How can a small helical protein cover a greasy patch that is interspersed with positive charges? This site, on a PTS EIIA type-2 domain-containing protein from Acidobacteriota, mixes leucines, isoleucines and alanines with several arginines, so a partner must bury hydrocarbon without stranding charged groups.

Target sequence: MLLFQHLQPERVLIDPIVTGRDQLFRLFGDVFEGLRLVSSGSVVERSLKEREAILSTGIGEGWAIPHAQIPGAGRLLMAVSVHPQGIDYPAVDQVPVQLVFCLIGDRKTAADHLAGLARMARLARQAEALQRLVKAPSSEAFIDTLKAIEEG

Starting binder, 70 residues: SKAKRAFEEIKKVAAKTKDPEVKVLYISAVDRVILNGDNLENDKVLISLLRKFLRAEGKDPEEFIKKYIQ

In silico complex, binder last:
Amino acid sequence: MLLFQHLQPERVLIDPIVTGRDQLFRLFGDVFEGLRLVSSGSVVERSLKEREAILSTGIGEGWAIPHAQIPGAGRLLMAVSVHPQGIDYPAVDQVPVQLVFCLIGDRKTAADHLAGLARMARLARQAEALQRLVKAPSSEAFIDTLKAIEEG
Amino acid sequence: SKAKRAFEEIKKVAAKTKDPEVKVLYISAVDRVILNGDNLENDKVLISLLRKFLRAEGKDPEEFIKKYIQ
């Protein structure tokens, strides 16, 4: 699985105005609903909050991978947010989160969902991947950079 | 319950890990316990994730699986 193939510019949020994790989950819900990818953005927001509360997905070094299962999603859905100054997102190493990969699925996408999480972790281990992605000046540039990293 | 014990034991092992790939293994194992908490012993994906995770942490996965999953 290649993550860039699941993204469109409208689902890559460059430096959005949010104060922290909970407001960001609301924003992801609004984006998916506004694009007609889910029927209810509030269900997305709630599902992300509920899953995050069990065990944080702030995996360290500026990365977070919030995810949830939502009945009727129909396919694997992805959104990204980029925070050059970092946001208050509880993470295992207490480092401010600069890059958030959000993943939404249902029962039919369970294998792709697992593969997506594993792919995000492999990106997090790549030297300079975070800094290259965080420097992207636009949603289109972010996707181009991600493609170059994943295909290289 | 068995699911609660499995969850807590996964968390204890995971608390020391700093490798992002290992963290996703335990995050995914937690996801499986949430999904299949009533039937953990038949979740082959969970068992595979536990084997990978526990071996990466230098632990015997079969002892863990026998005690907390089966």

All structures and outcomes here are computed predictions, and none has been measured in an experiment. Each mutant is made from, and compared with, the best design so far, called the parent sequence.

## Position 21

What does E21->D do in the binder's second helix?

Predicted affinity decreases sharply. E21 lies against the target's A121, R122 and R125 and forms a salt bridge with R125, whereas the mutant cannot be placed reliably. Aspartate keeps the charge but is one carbon shorter, so reach may matter here.

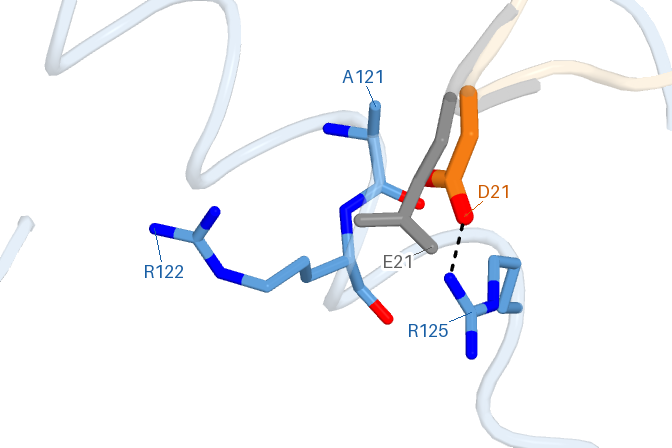
E21->D near target A121, R122 and R125, with the old side chain gray, the new one orange and target residues blue. Here and below, any dashes link polar atoms that lie close in one sampled model; the discussion ignores those that don't recur across predictions.

## Position 26

How does Y26->W, also in the second helix, fare?

It scores far below the parent sequence. Y26 rests on the target's L55, but with tryptophan no convincing complex emerges. The larger double ring may be hard to accommodate beside that target loop.

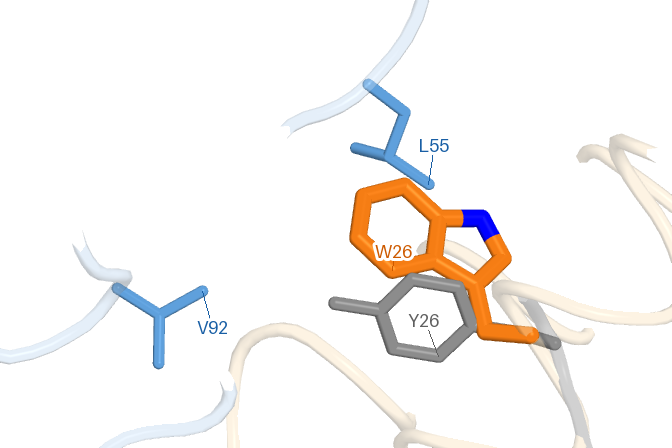
Y26->W beside target L55 and V92.

## Position 24

What follows from V24->L in the same helix?

The predicted effect is strongly negative. V24 meets the target's L117 and A121, and the mutant has no dependable binding mode. Both side chains are hydrophobic, which suggests a problem with leucine's length or shape.

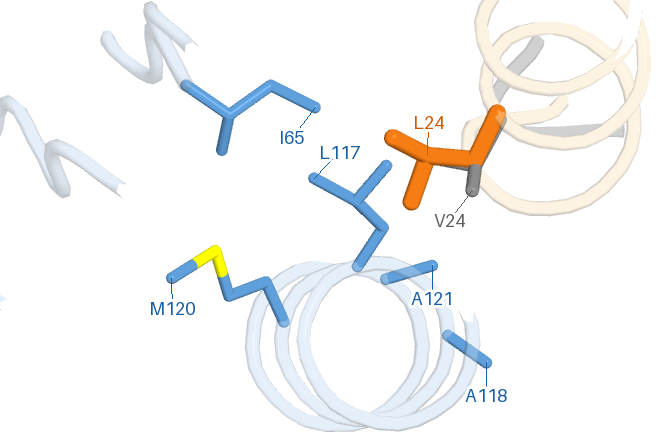
V24->L among target I65, L117, M120 and A121.

## Position 31

What if D31->Y replaces an acid on the second helix with a ring?

The mutant underperforms badly in silico. D31 forms a salt bridge with the target's R51 and a hydrogen bond to its H67, while the tyrosine version has no clear placement. Lost charge and added bulk are both plausible causes.

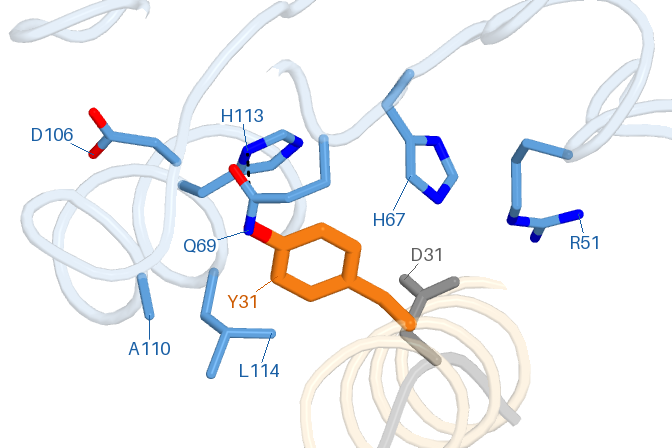
D31->Y with target residues including R51, H67 and H113.

## Positions 27 and 45

How do I27->W in the second helix and V45->S in the third work together?

They score far below the parent sequence. I27 makes a backbone hydrogen bond to the target's R51, and V45 only grazes its L114. The mutant's position is uncertain. Tryptophan might crowd the interface, or serine might loosen the binder's packing, but the effects cannot be separated.

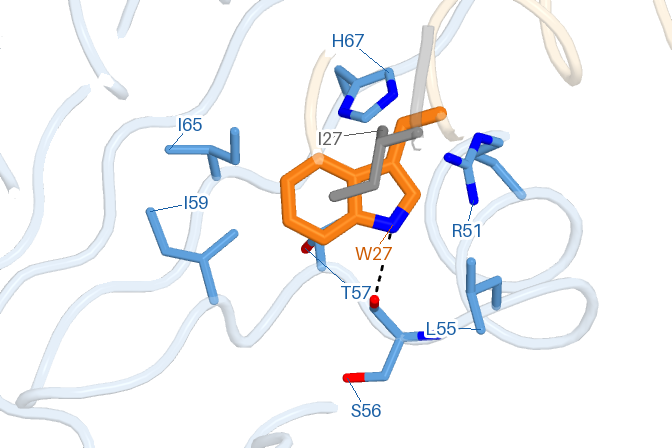
I27->W near target R51, L55, T57 and I59.

## Positions 20 and 30

What comes of pairing P20->W with V30->M along the second helix?

Predicted affinity decreases steeply. P20 sits against the target's A124 and R125, and V30 against its L55, but the mutant yields no trustworthy arrangement. Both swaps enlarge compact side chains, so either could spoil a close fit.

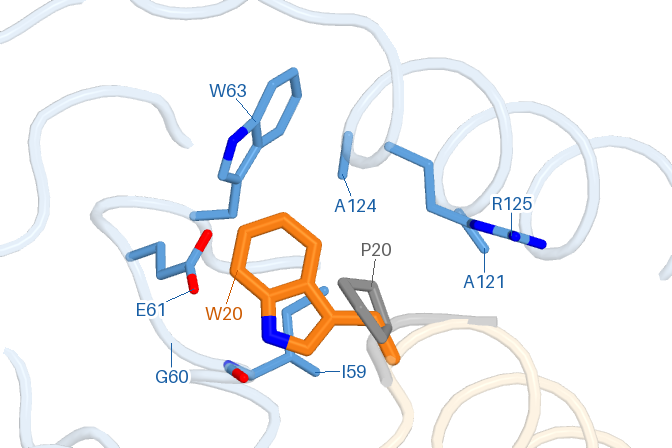
P20->W near target I59, E61, A124 and R125.

## Positions 23 and 49

And K23->R in the second helix with L49->A in the third?

The predicted effect is large and negative, so the starting design remains the parent sequence. K23 leans on the target's I59 and V92, and L49 on its L114. No reliable complex is found after the swaps. Alanine offers less hydrophobic surface, and arginine's broad tip may fit differently, though neither is tested alone.

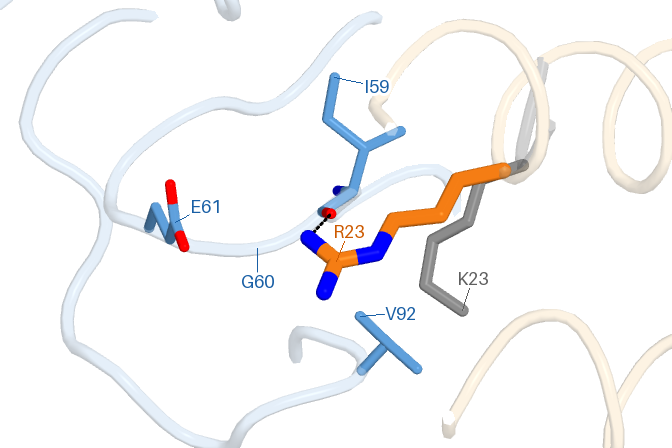
K23->R beside target I59, G60, E61 and V92.

## Positions 26 and 55

What happens with Y26->Q in the second helix and R55->K in the third?

This mutant scores far above the parent sequence and replaces it, carrying both swaps forward. Q26 still rests on the target's L55, while binder position 55 has no stable contact before or after. Elsewhere, binder K18 now meets target D93, and binder I27 meets target T57. A slimmer, flexible glutamine may let the helix settle better, but the gain belongs to the pair.

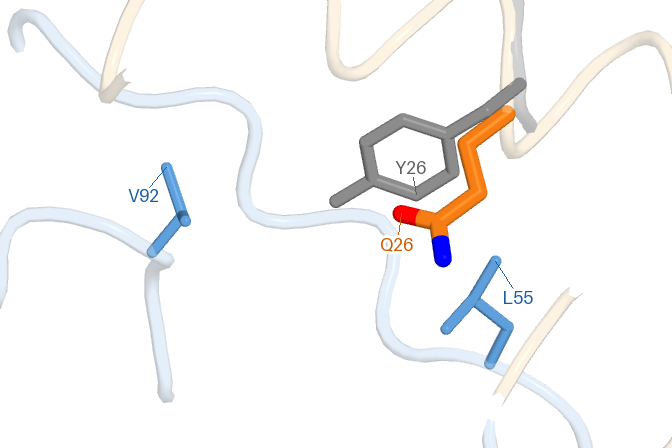
Y26->Q beside target L55 and V92.

## Positions 24 and 27

How does the second helix take V24->I together with I27->R?

The mutant strongly underperforms the new parent sequence in silico. Position 24 keeps the target's L117 and A121 but trades I59 for I65. R27 retains the backbone bond to target R51, exchanges T57 for L55 and I59, and hydrogen-bonds to the S56 backbone. Binder K18 loses target D93. Placing a charge among hydrophobic residues may cost more than the new bond returns, although I24 could also contribute.

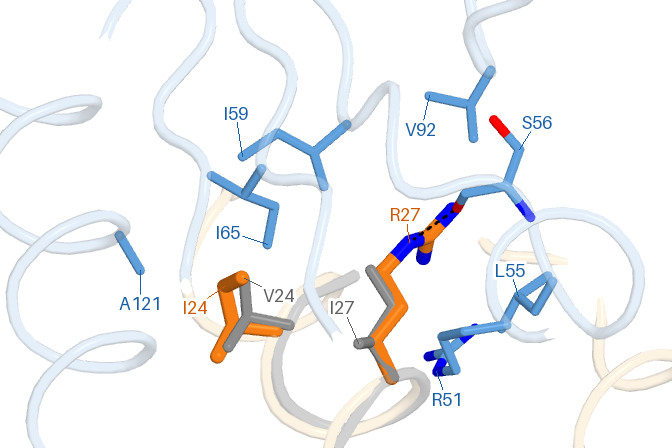
I27->R and V24->I with target R51, L55, S56, I59, I65 and A121.

## Position 4

Does the charge reversal K4->E in the first helix matter?

Predicted affinity is essentially unchanged, and the swap is not kept. Neither side chain holds a contact with the target, which probably explains the indifference.

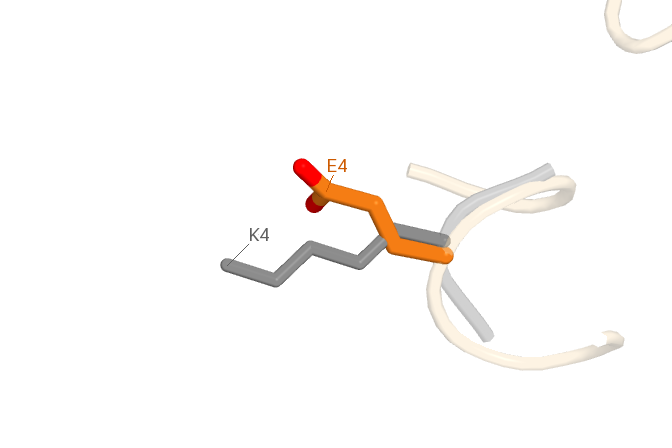
K4->E, with no target residue near enough to draw.

## An amide at position 11

What does K11->Q do in the first helix?

Predicted affinity decreases greatly. In the parent sequence, K11 hydrogen-bonds to the backbone of target I54 and lies along I54 and L55. The mutant cannot be positioned with confidence. Lysine's long hydrocarbon stem and charged tip may do two jobs that glutamine cannot match.

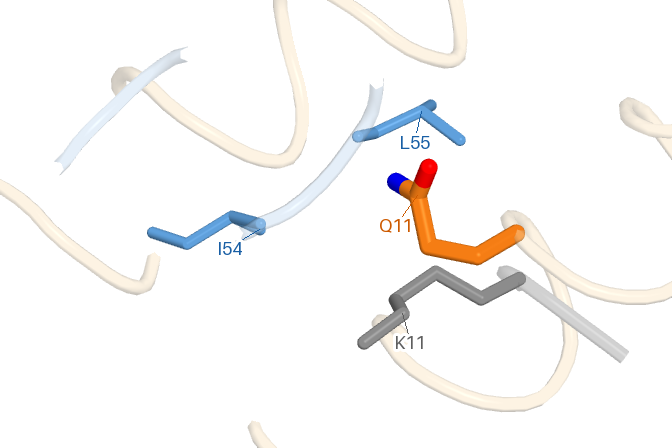
K11->Q laid onto the earlier design's pose, beside target I54 and L55.

## An acid at position 11

What about K11->E?

It too scores far below the parent sequence. E11 gives up the contacts with target I54 and L55. Binder I27 gains target I65 and binder R32 gains target L114, while E21 loses target A121 and L49 loses L114. Glutamate cannot donate lysine's hydrogen bond, and losing that tether may let the binder shift.

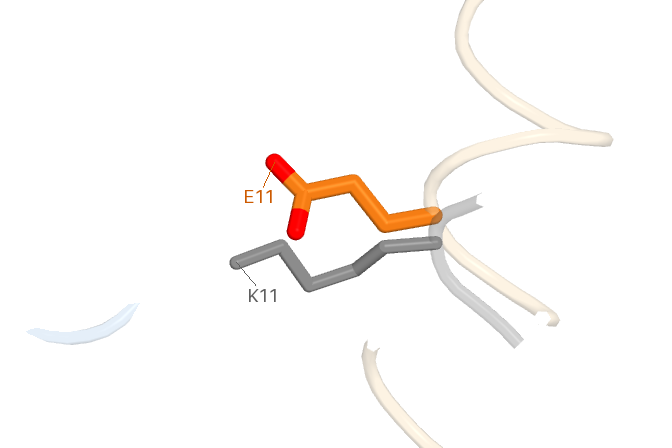
K11->E with the old binder laid onto the new pose and no target residue near enough to draw.

## Positions 27 and 49

Where do I27->F in the second helix and L49->R in the third lead?

The predicted effect is strongly negative. F27 spreads over the target's L55, S56, T57, I59, I65 and H67 but lacks the backbone bond to R51. R49 still touches target L114, while binder K18 and V24 lose target D93 and I59, respectively. The ring may gain its contacts by displacing others, and arginine may be a poor partner for leucine.

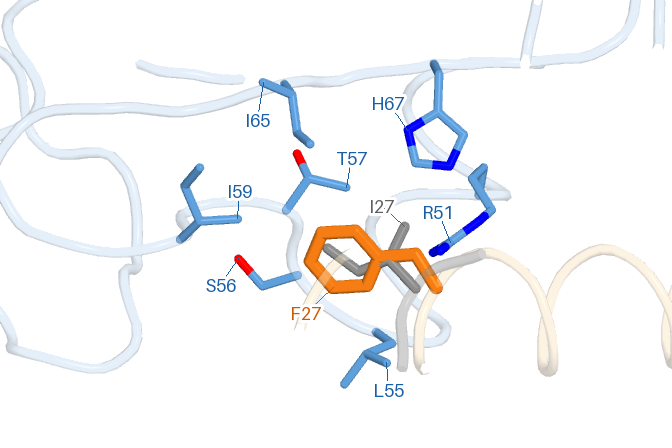
I27->F among target R51, L55, T57, I59, I65 and H67.

## Positions 37 and 40

What do G37->P and L40->P do in a binder loop?

The mutant underperforms by a wide margin in silico. Neither original residue steadily touches the target, and the mutant has no credible placement, so contacts do not explain the result. Prolines restrict the backbone and might distort the turn between helices.

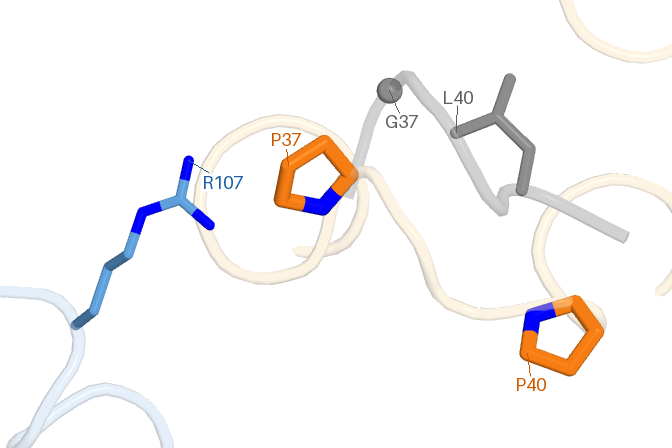
G37->P and L40->P near target R107.

## Positions 11 and 24

How does K11->F in the first helix combine with V24->I in the second?

Predicted affinity decreases markedly. F11 loses hold of target I54 and L55, and I24 trades target L117 for I65 and M120. Binder P20, I27 and R32 gain target G60, I65 and L114, respectively, while binder P20, E21 and Q26 lose target A124, A121 and L55. The partial resemblance to K11->E hints at the missing lysine, but neither swap is isolated.

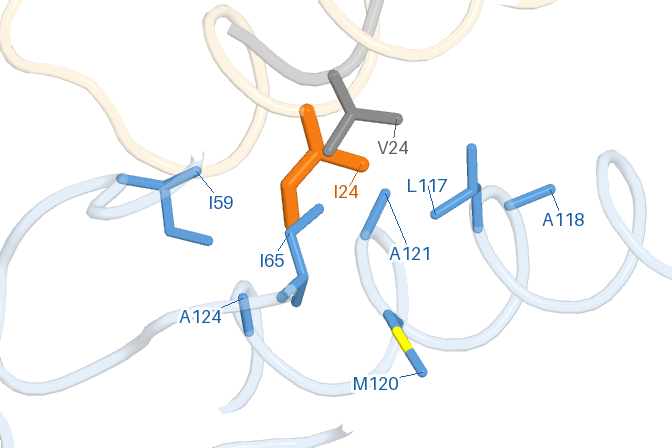
V24->I among target I59, I65, L117, M120 and A121.

## Positions 21 and 31

What if E21->W and D31->Q replace two acids on the second helix?

The pair scores far below the parent sequence. W21 lies against the target's A118 and A121 but cannot form the salt bridge with R125. Q31 only brushes target R51, H67 and nearby residues, losing a salt bridge and a hydrogen bond. Binder L49 also leaves target L114. Depriving both arginines of these partners is a likely cause.

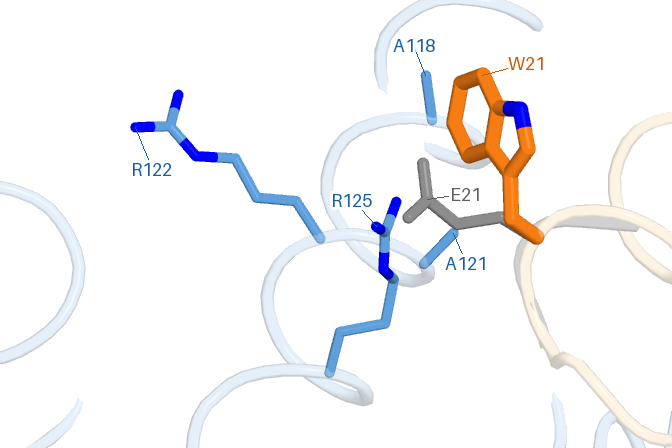
E21->W near target A118, A121, R122 and R125.

## Position 7

What does F7->I do in the first helix?

Predicted affinity increases, and the swap is kept. F7 touches target I54 in the starting design but has no lasting contact in the parent sequence, and I7 only grazes I54. So light a contact hardly explains the gain, though a smaller side chain may sit more easily there.

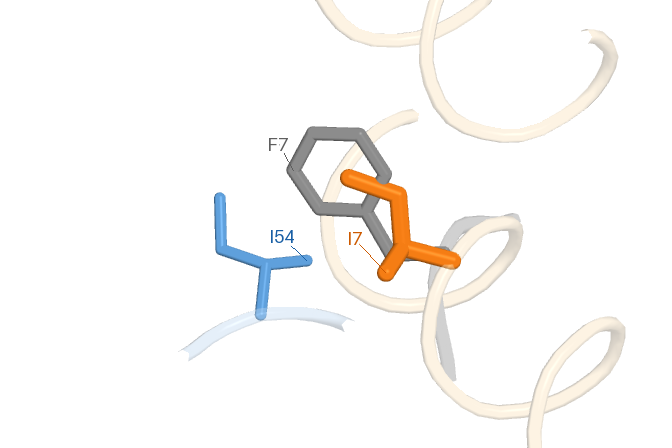
F7->I beside target I54.

## What does this target want from a binder?

The best design combines F7->I, Y26->Q and R55->K, scores far above the start, and has a confidently predicted interface.

Final sequence: SKAKRAIEEIKKVAAKTKDPEVKVLQISAVDRVILNGDNLENDKVLISLLRKFLKAEGKDPEEFIKKYIQ

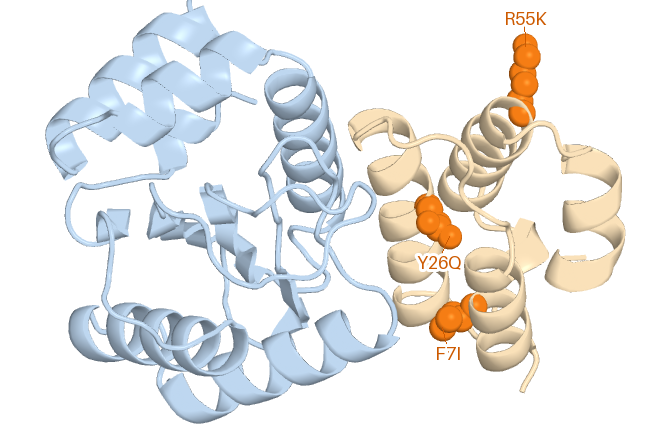
The final complex, with the target pale blue, the binder pale orange and side chains that differ from the start as orange spheres.

The predictions favor a binding helix with a compact hydrophobic middle and acids toward both ends. Binder D19 and E21 pair with target R125, with glutamate preferred over aspartate at 21, while binder D31 engages target R51 and H67. Between them, binder P20, K23, V24 and I27 cover a surface that includes target L55, I59, L117 and A121. Valine is preferred over leucine at 24, and glutamine suits 26, at least alongside K55.

Outside that helix, the models favor lysine at binder position 11 to reach the backbone of target I54, and isoleucine over phenylalanine at 7. Binder K18, L35 and L49 add contacts with target D93, R107 and L114, respectively.

The predictions disfavor shortening or removing the acids at 21 and 31, replacing K11, and adding bulk at 24 or 26. Large residues at 20 or 27, replacements for L49 and prolines at 37 and 40 also look unfavorable, though that evidence comes only from paired swaps. Extra contacts are not favored here when they come at the expense of the existing fit.